Interviewer: The target is large ribosomal subunit protein bL28: MSRVCDITGQGKSFGNKVSHSNRKTKRTYLVNLHNVTLLSDILNRKFKFKVSSRTLRTIDYKGGFDLYLLNTSSRKLTDKAQKIKKLVKNAVAKGVKVSL

The starting binder is an antibody Fv: VH: EVQLVESGGGLVQPGGSLRLSCAASGFIVGYHTMNWVRQAPGKGLEWVGEIRSKLKGSTTHYAESVKGRFTISRDDSKNSLYLQMNSLKTEDTAVYYCARLDDQGIRTPSGFNSRPPWGQGTTVTVSS VL: DIVMTQTPLSLSVTPGQPASISCKSSQSLLGSNGFTYLNWVLQKPGQSPQRLIYEVSNRASGVPDRFSGSGSGTDFTLKISRVEAEDVGVYYCMQSLDLLTFGQGTKLEIK

Here is the predicted structure of the unmutated complex.
Amino acid sequence: MSRVCDITGQGKSFGNKVSHSNRKTKRTYLVNLHNVTLLSDILNRKFKFKVSSRTLRTIDYKGGFDLYLLNTSSRKLTDKAQKIKKLVKNAVAKGVKVSL
Amino acid sequence: EVQLVESGGGLVQPGGSLRLSCAASGFIVGYHTMNWVRQAPGKGLEWVGEIRSKLKGSTTHYAESVKGRFTISRDDSKNSLYLQMNSLKTEDTAVYYCARLDDQGIRTPSGFNSRPPWGQGTTVTVSS
Amino acid sequence: DIVMTQTPLSLSVTPGQPASISCKSSQSLLGSNGFTYLNWVLQKPGQSPQRLIYEVSNRASGVPDRFSGSGSGTDFTLKISRVEAEDVGVYYCMQSLDLLTFGQGTKLEIK
């Protein structure tokens, strides 16, 4: 059973050490994932995701989903999140802002 | 850890002025709409005013009962919120709270990080 | 301004029995984004207020599942399925669609 954050990919299982004697010590990352709905004010849309506790804290810290996407490197995002980031960036470029 | 700490309350005469402070930690105050809420002795909660996030232009709005007398400001370098109260009246006597009450657009059945703190409050007494 | 009206203003409940609080808004709290901006706040004796419920029915972190919220449009309800001694305090509904407004509060006491 693999649990992965829909936004950042956190919680992905990683392979063991290259050492042959350590095969039995492999670990599966298990993170607390939350079923969440994230609002994009810029897109006027809701998105449903499974999101890690760490990512949720970061989204809240950065002032919501739109600002989080705009201020997070695409390299740190899943393909799903990168698509939404692109939509948000395009909307901002066209001058679509929520009262800003 | 998210925290809000109010200070600056005290005893003041009618017509006087007082400045309240709210120090925030664990989040960036300029990324959120921030609120002042008050509670007169034995009474319910009353919204006083807001300052909106930087993304929303840092605009301020006030309850009619305080408009023209109270001013909300934010100092981003100190991560702090202020309430300047002028022309104070006896009916302004209350405990004053700062709070993050806006919706960040995060919904989860478990309520993770959905309960931003209220401060402990600071007491303002307007009396002759 | 959106007026929030709570009923009842006072409740006295035997431990273990249900409680229900009604909140009505003077206009719909449904935003254009599909969110309904209705919250419930509890102030326990001697404490600062704390959010119980956001967007009608979502419990804040650490809120027991005996608390449930429901409603839509202008009519909302907070229910406590089995009241406990720790539930005493004043319950407020609050709208955040526009400039924030609170209901009058409902004081919950244990018989």

Where do they meet?

Designer: The third VH loop pairs its backbone with the target strand around Thr37 and Leu39, and reaches the helix carrying Asp60, which forms a salt bridge with VH Arg100. The other VH loops touch Tyr61, Lys62 and Leu67, while the first VL loop covers Leu39, Asn44 and Lys46. Binder residues always carry VH or VL here, and unmarked ones are the target's. Numbering is sequential along each chain. All structures and binding changes are computed predictions, not measurements.

Interviewer: VH Phe112 rests against Leu56 and Arg57. Can VH Phe112Gln out-bind the starting design?

Designer: No, it is predicted to fall short. Glutamine finds no steady partner, and VH Ser110 loses its hydrogen bond to His34. In this setting, apparently nothing makes up for the ring's packing.

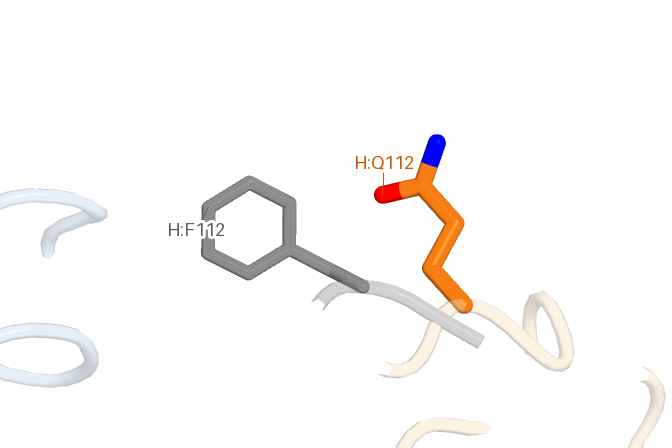
VH Phe112Gln, with the old binder overlaid on the new pose, the old side chain gray and the new orange; target residues, blue elsewhere, are too distant to draw. The close-ups each come from a single predicted structure, whose polar contacts are dashed; the description keeps to bonds found in a majority of the models.

Interviewer: VH Thr33 has no steady contact, VH Gln104 meets Gly63 and Gly64, and VL Phe35 touches Thr37, Leu39 and Lys46. Does combining VH Thr33Ser, VH Gln104Asn and VL Phe35Trp lose or gain affinity?

Designer: It gains predicted affinity and becomes the current lead. VH Asn104 hydrogen-bonds to both the backbone and side chain of Asp60, VL Trp35 covers Leu39 and Lys46, and VH Ser33 stays unengaged. VH Lys56 also gains a salt bridge to Asp41. The shorter amide may suit Asp60, though no mutation is isolated.

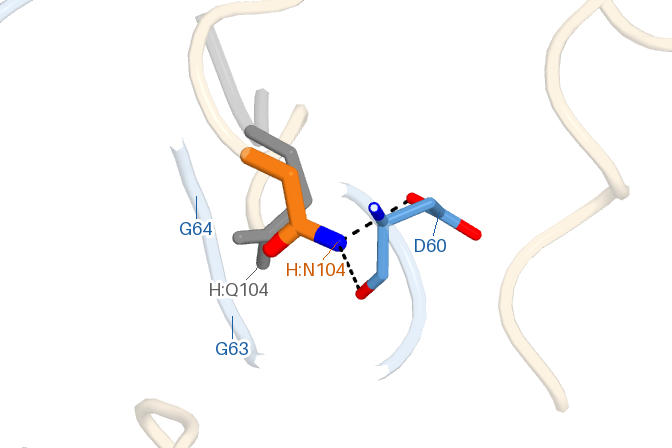
VH Gln104Asn beside target Asp60, Gly63 and Gly64.

Interviewer: VH Lys56 now pairs with Asp41, and VH Thr108 touches Val36. Good or bad for binding: VH Lys56Arg with VH Thr108Met?

Designer: Bad, by prediction. Methionine reaches His34, Val36 and Leu56, but arginine trades the salt bridge for contact with Val98, and VH Ser114 loses a hydrogen bond to Asp60. The polar losses may outweigh the added packing.

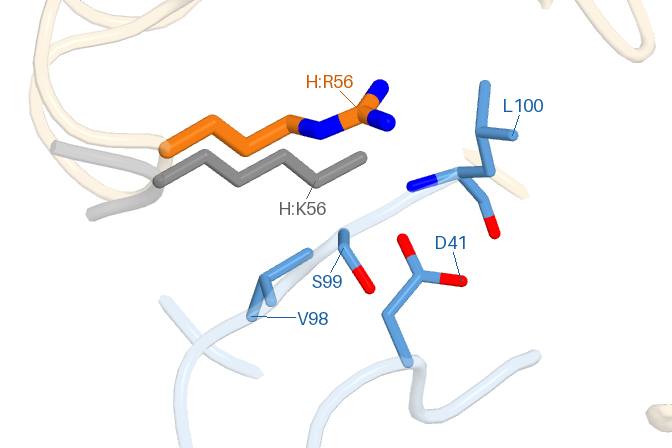
VH Lys56Arg with target Asp41, Val98, Ser99 and Leu100.

Interviewer: VH Ile106 sits against Leu38, Ile59 and Asp60, VH Asn104 bonds to Asp60, and VL Trp35 covers Leu39 and Lys46. Explain whether VH Asn104Gly, VH Ile106Val and VL Trp35Phe together gain or lose affinity.

Designer: They lose modelled affinity. Glycine only grazes Gly64, and valine keeps just Leu38. Phenylalanine regains Thr37, but neighbouring VL Gly34 loses its hydrogen bond to Lys46. The smaller VH side chains probably loosen the hold on the helix.

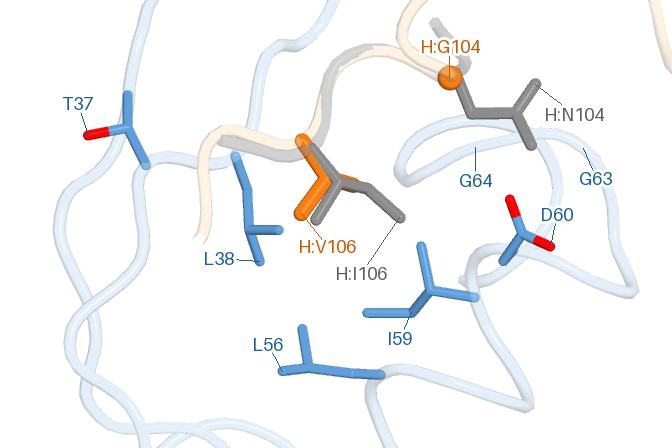
VH Ile106Val and VH Asn104Gly near target Leu38, Ile59, Asp60 and Gly64.

Interviewer: Take VH Ile106Leu, VH Pro109Gln and VL Ser96Met. The isoleucine spans Leu38, Ile59 and Asp60, the proline brushes Asn35, and the serine has no steady partner. Can this variant out-bind the current lead?

Designer: No, its computed binding is weaker. Glutamine makes a backbone hydrogen bond with Asn35 and methionine remains unengaged, while leucine misses Ile59 and VH Ser114 releases Asp60. Isoleucine's branching may fit better between strand and helix.

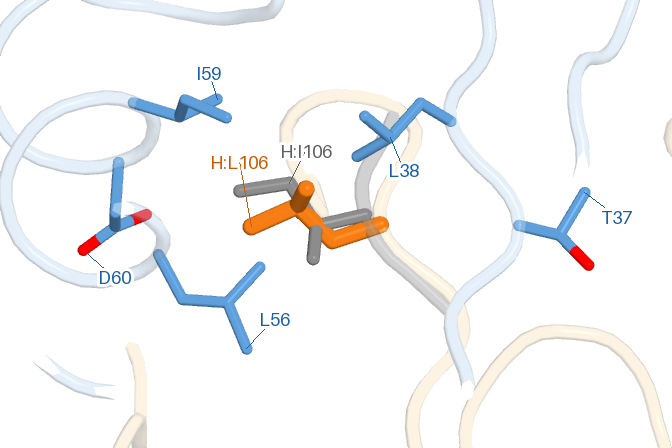
VH Ile106Leu among target Leu38, Ile59 and Asp60.

Interviewer: VH Gly105 pairs with the Leu39 backbone, VH Phe112 lies on Ser53, Leu56 and Arg57, and VL Tyr37 skims Leu39 and Asp41. Tell me whether VH Gly105Ala, VH Phe112Leu and VL Tyr37Asp together lose or gain affinity.

Designer: They are expected to lose it. Alanine keeps the backbone bond and adds packing against Leu39, but leucine leaves the helix for His34, aspartate has no steady contact, and VL Ser32 and VL Asn33 let go of Asn44. Any of these losses could contribute.

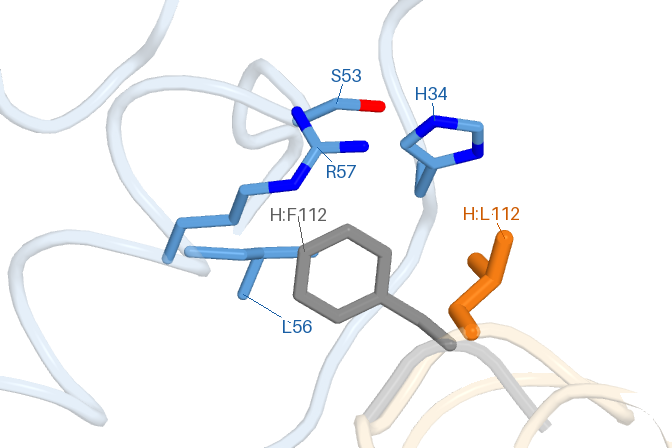
VH Phe112Leu with target His34, Ser53, Leu56 and Arg57.

Interviewer: VH Asn104 holds Asp60, and VL Trp35 meets Leu39 and Lys46. Good or bad: VH Asn104Tyr plus VL Trp35Ile?

Designer: Bad, with a large predicted loss. Tyrosine lies against Gly63 and Gly64 without bonding to Asp60. Isoleucine retains only Leu39, and the bond from VL Gly34 to Lys46 disappears. Weakening two separate patches may explain the size of the drop, despite new contacts from VH His32.

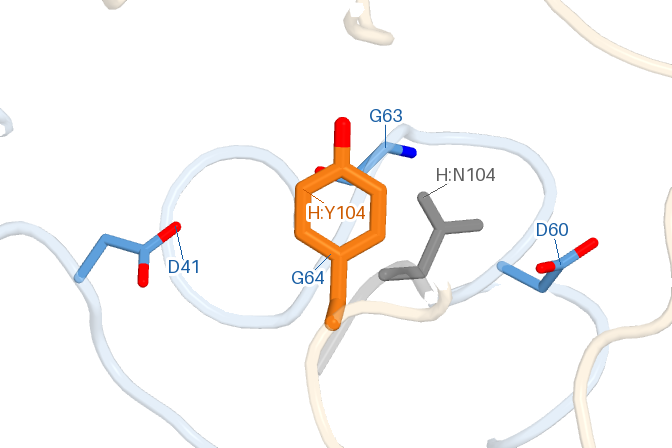
VH Asn104Tyr near target Asp41, Asp60, Gly63 and Gly64.

Interviewer: VH Tyr31 touches Lys62 and Leu67, and VH Ile106 touches Leu38, Ile59 and Asp60. Explain how VH Tyr31Trp with VH Ile106Tyr affects affinity.

Designer: Predicted affinity falls. Tryptophan keeps the same partners. The new tyrosine adds Leu56 and a hydrogen bond to Asp60 but gives up Ile59, which suggests that fit matters more here than an extra bond.

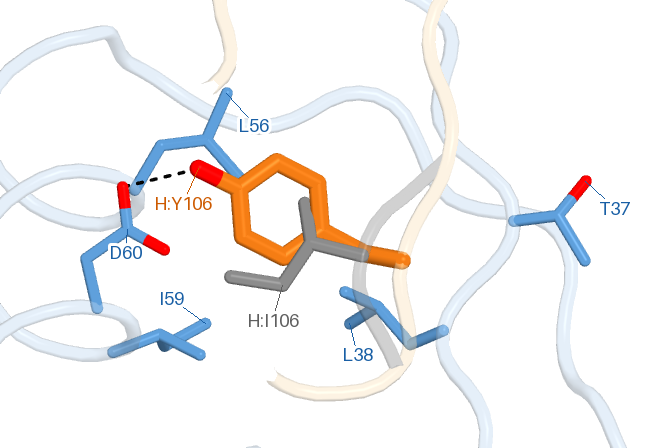
VH Ile106Tyr among target Leu38, Leu56, Ile59 and Asp60.

Interviewer: Consider VH Tyr31Leu, VH Lys56Ile and VL Ser32Asn. The tyrosine meets Lys62 and Leu67, the lysine pairs with Asp41, and the serine hydrogen-bonds to Asn44. Can this variant out-bind the current lead?

Designer: No, the prediction is roughly a tie, so the lead stays. Leucine and asparagine only brush the old partners, and isoleucine shifts to Val98. The thinner contacts don't explain a tie, though they hint that this Asp41 salt bridge is dispensable.

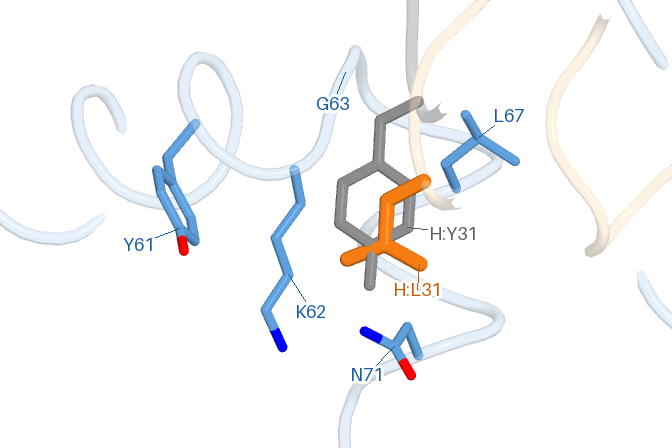
VH Tyr31Leu beside target Tyr61, Lys62 and Leu67.

Interviewer: VH Arg107 pairs backbone to backbone with Thr37. Does VH Arg107Asn lose or gain affinity?

Designer: It loses computed affinity. The backbone bond survives, so the contacts offer no explanation. Asparagine generally favors extended strands less than arginine does, which might matter here.

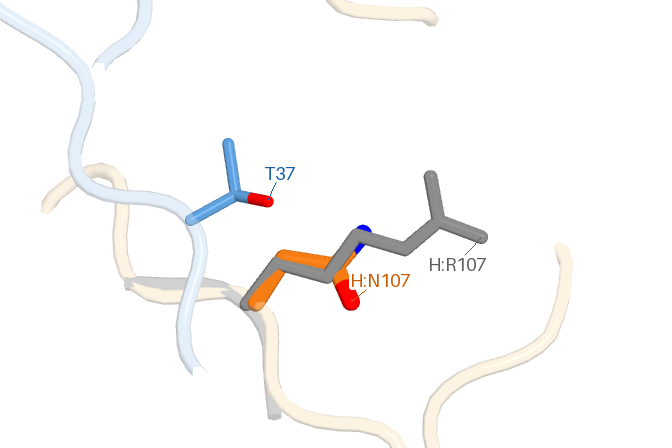
VH Arg107Asn beside target Thr37.

Interviewer: VH Ile106 nestles against Leu38, Ile59 and Asp60, and VH Thr108 against Val36. Good or bad: VH Ile106Phe with VH Thr108Val?

Designer: Bad for modelled binding. Phenylalanine makes no lasting contact, and valine merely grazes Leu56. VH Asn104 loses its bond to the Asp60 side chain, and VH Lys56 its salt bridge. The ring may be too bulky to seat in isoleucine's place.

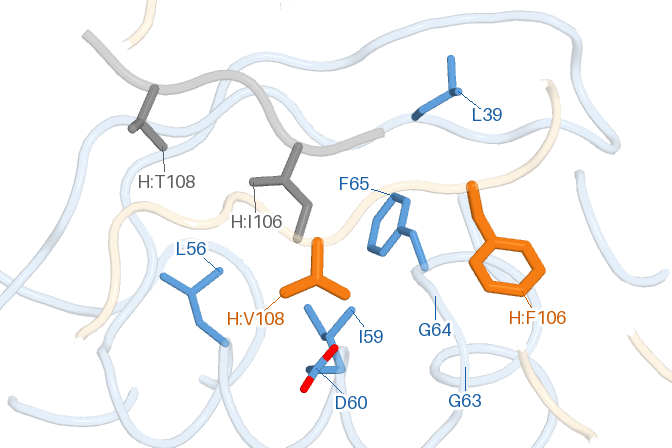
VH Ile106Phe and VH Thr108Val, with the old binder overlaid on the new pose, near target Leu39, Leu56, Ile59 and Asp60.

Interviewer: VH Tyr31 contacts Lys62 and Leu67, VH Gly105 pairs with Leu39, and VL Tyr37 skims Leu39 and Asp41. Explain whether combining VH Tyr31Glu, VH Gly105Val and VL Tyr37Met gains or loses affinity.

Designer: The predicted loss is large, and the pose is too uncertain to assign contacts. A branched valine might disrupt the backbone pairing that glycine allows, but that is conjecture.

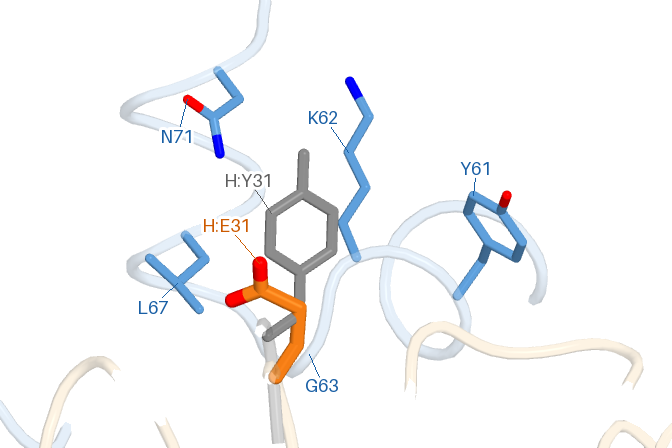
VH Tyr31Glu with target Tyr61, Lys62 and Leu67.

Interviewer: VH Phe27 touches Tyr61, and VH Phe112 lies on Ser53, Leu56 and Arg57. Can VH Phe27Trp with VH Phe112Gln out-bind the current lead?

Designer: Yes, it is predicted to, and both mutations carry forward. Tryptophan keeps Tyr61, glutamine hydrogen-bonds to His34, and VL Glu55 gains a salt bridge with Lys46, although VH Ser114 releases Asp60. VH Phe112Gln alone fares worse in the starting design, so either its value depends on its surroundings or the tryptophan compensates.

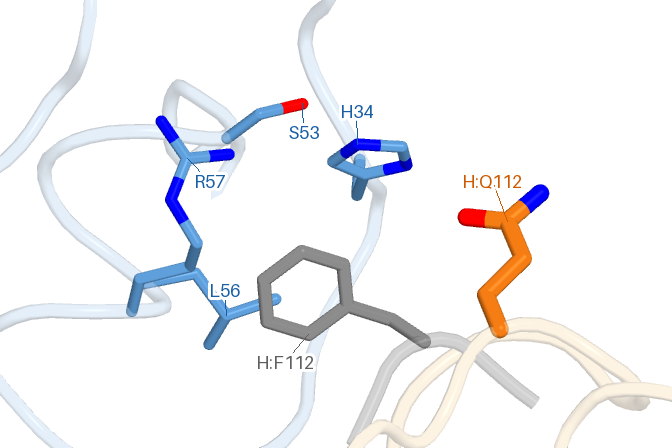
VH Phe112Gln with target His34, Ser53, Leu56 and Arg57.

Interviewer: VH Tyr31 now touches Lys62, while VL Asn33 contacts Leu39 and Asn44 and hydrogen-bonds to Asp41. Tell me whether VH Tyr31Phe plus VL Asn33Ser loses or gains affinity.

Designer: It loses predicted affinity. Phenylalanine adds Leu67, but serine engages only Asn44, and the VL Glu55 salt bridge disappears. The reduced VL hold on Leu39 and Asp41, along with that lost bridge, is a plausible cause.

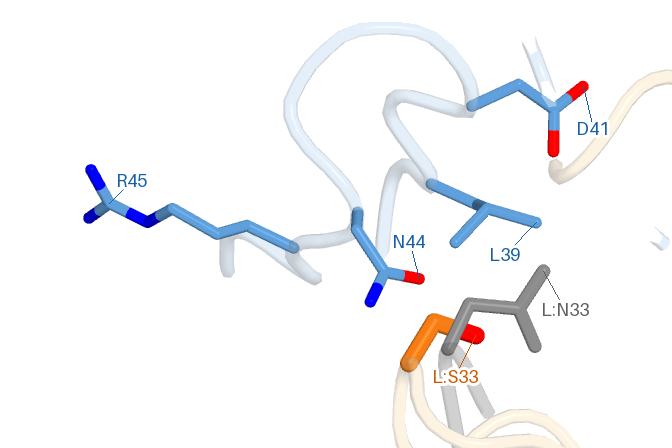
VL Asn33Ser near target Leu39, Asp41, Asn44 and Arg45.

Interviewer: VH Leu55 rests on Leu67 and Val98. Good or bad for binding: VH Leu55Trp?

Designer: Good, by prediction, and it becomes the current lead. Tryptophan lies against Lys62 and Leu67 and hydrogen-bonds to the Lys62 backbone, while VH Ile28 leaves Tyr61. This lone mutation earns the credit, probably because indole offers both a broad packing surface and a hydrogen-bond donor.

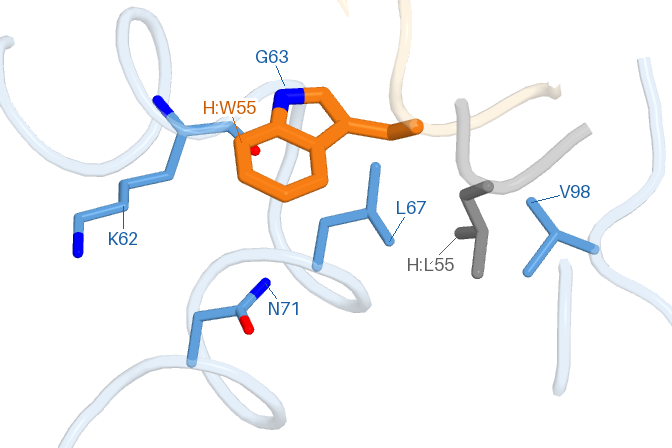
VH Leu55Trp among target Lys62, Leu67 and Val98.

Interviewer: Which design comes out best overall?

Designer: The one with VH Phe27Trp, VH Thr33Ser, VH Leu55Trp, VH Gln104Asn, VH Phe112Gln and VL Phe35Trp. Its interface is confidently modelled, and it is predicted to bind far better than the start. Its sequence is: VH: EVQLVESGGGLVQPGGSLRLSCAASGWIVGYHSMNWVRQAPGKGLEWVGEIRSKWKGSTTHYAESVKGRFTISRDDSKNSLYLQMNSLKTEDTAVYYCARLDDNGIRTPSGQNSRPPWGQGTTVTVSS VL: DIVMTQTPLSLSVTPGQPASISCKSSQSLLGSNGWTYLNWVLQKPGQSPQRLIYEVSNRASGVPDRFSGSGSGTDFTLKISRVEAEDVGVYYCMQSLDLLTFGQGTKLEIK

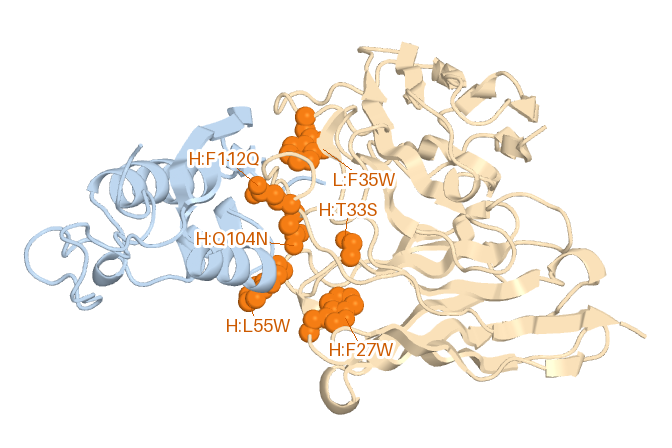
The whole final complex, target pale blue and binder pale orange, with side chains that differ from the start as orange spheres.

Interviewer: What does this target want from a binder?

Designer: The predictions favor a loop that pairs with its strand while gripping the neighbouring helix. VH Gly105 and VH Arg107 supply backbone bonds to Leu39 and Thr37. Between them, a branched hydrophobic side chain suits VH position 106, where only isoleucine, of those tried, reaches Ile59. Asp60 takes a positive charge from VH Arg100 and a short amide from VH Asn104.

Around that core, they favor VH Trp55 against Lys62 and Leu67, the clearest individual gain. With less certainty, they favor an aromatic VL residue 35 over Leu39 and polar partners at the edges: VH Gln112 for His34, VL Asn33 for Asp41 and VL Glu55 for Lys46.

They argue against asparagine at VH position 107, and against reshaping VH Ile106, enlarging VH Gly105 or giving up the bonds from VH Asn104 to Asp60, although those last three warnings rest on combined mutations.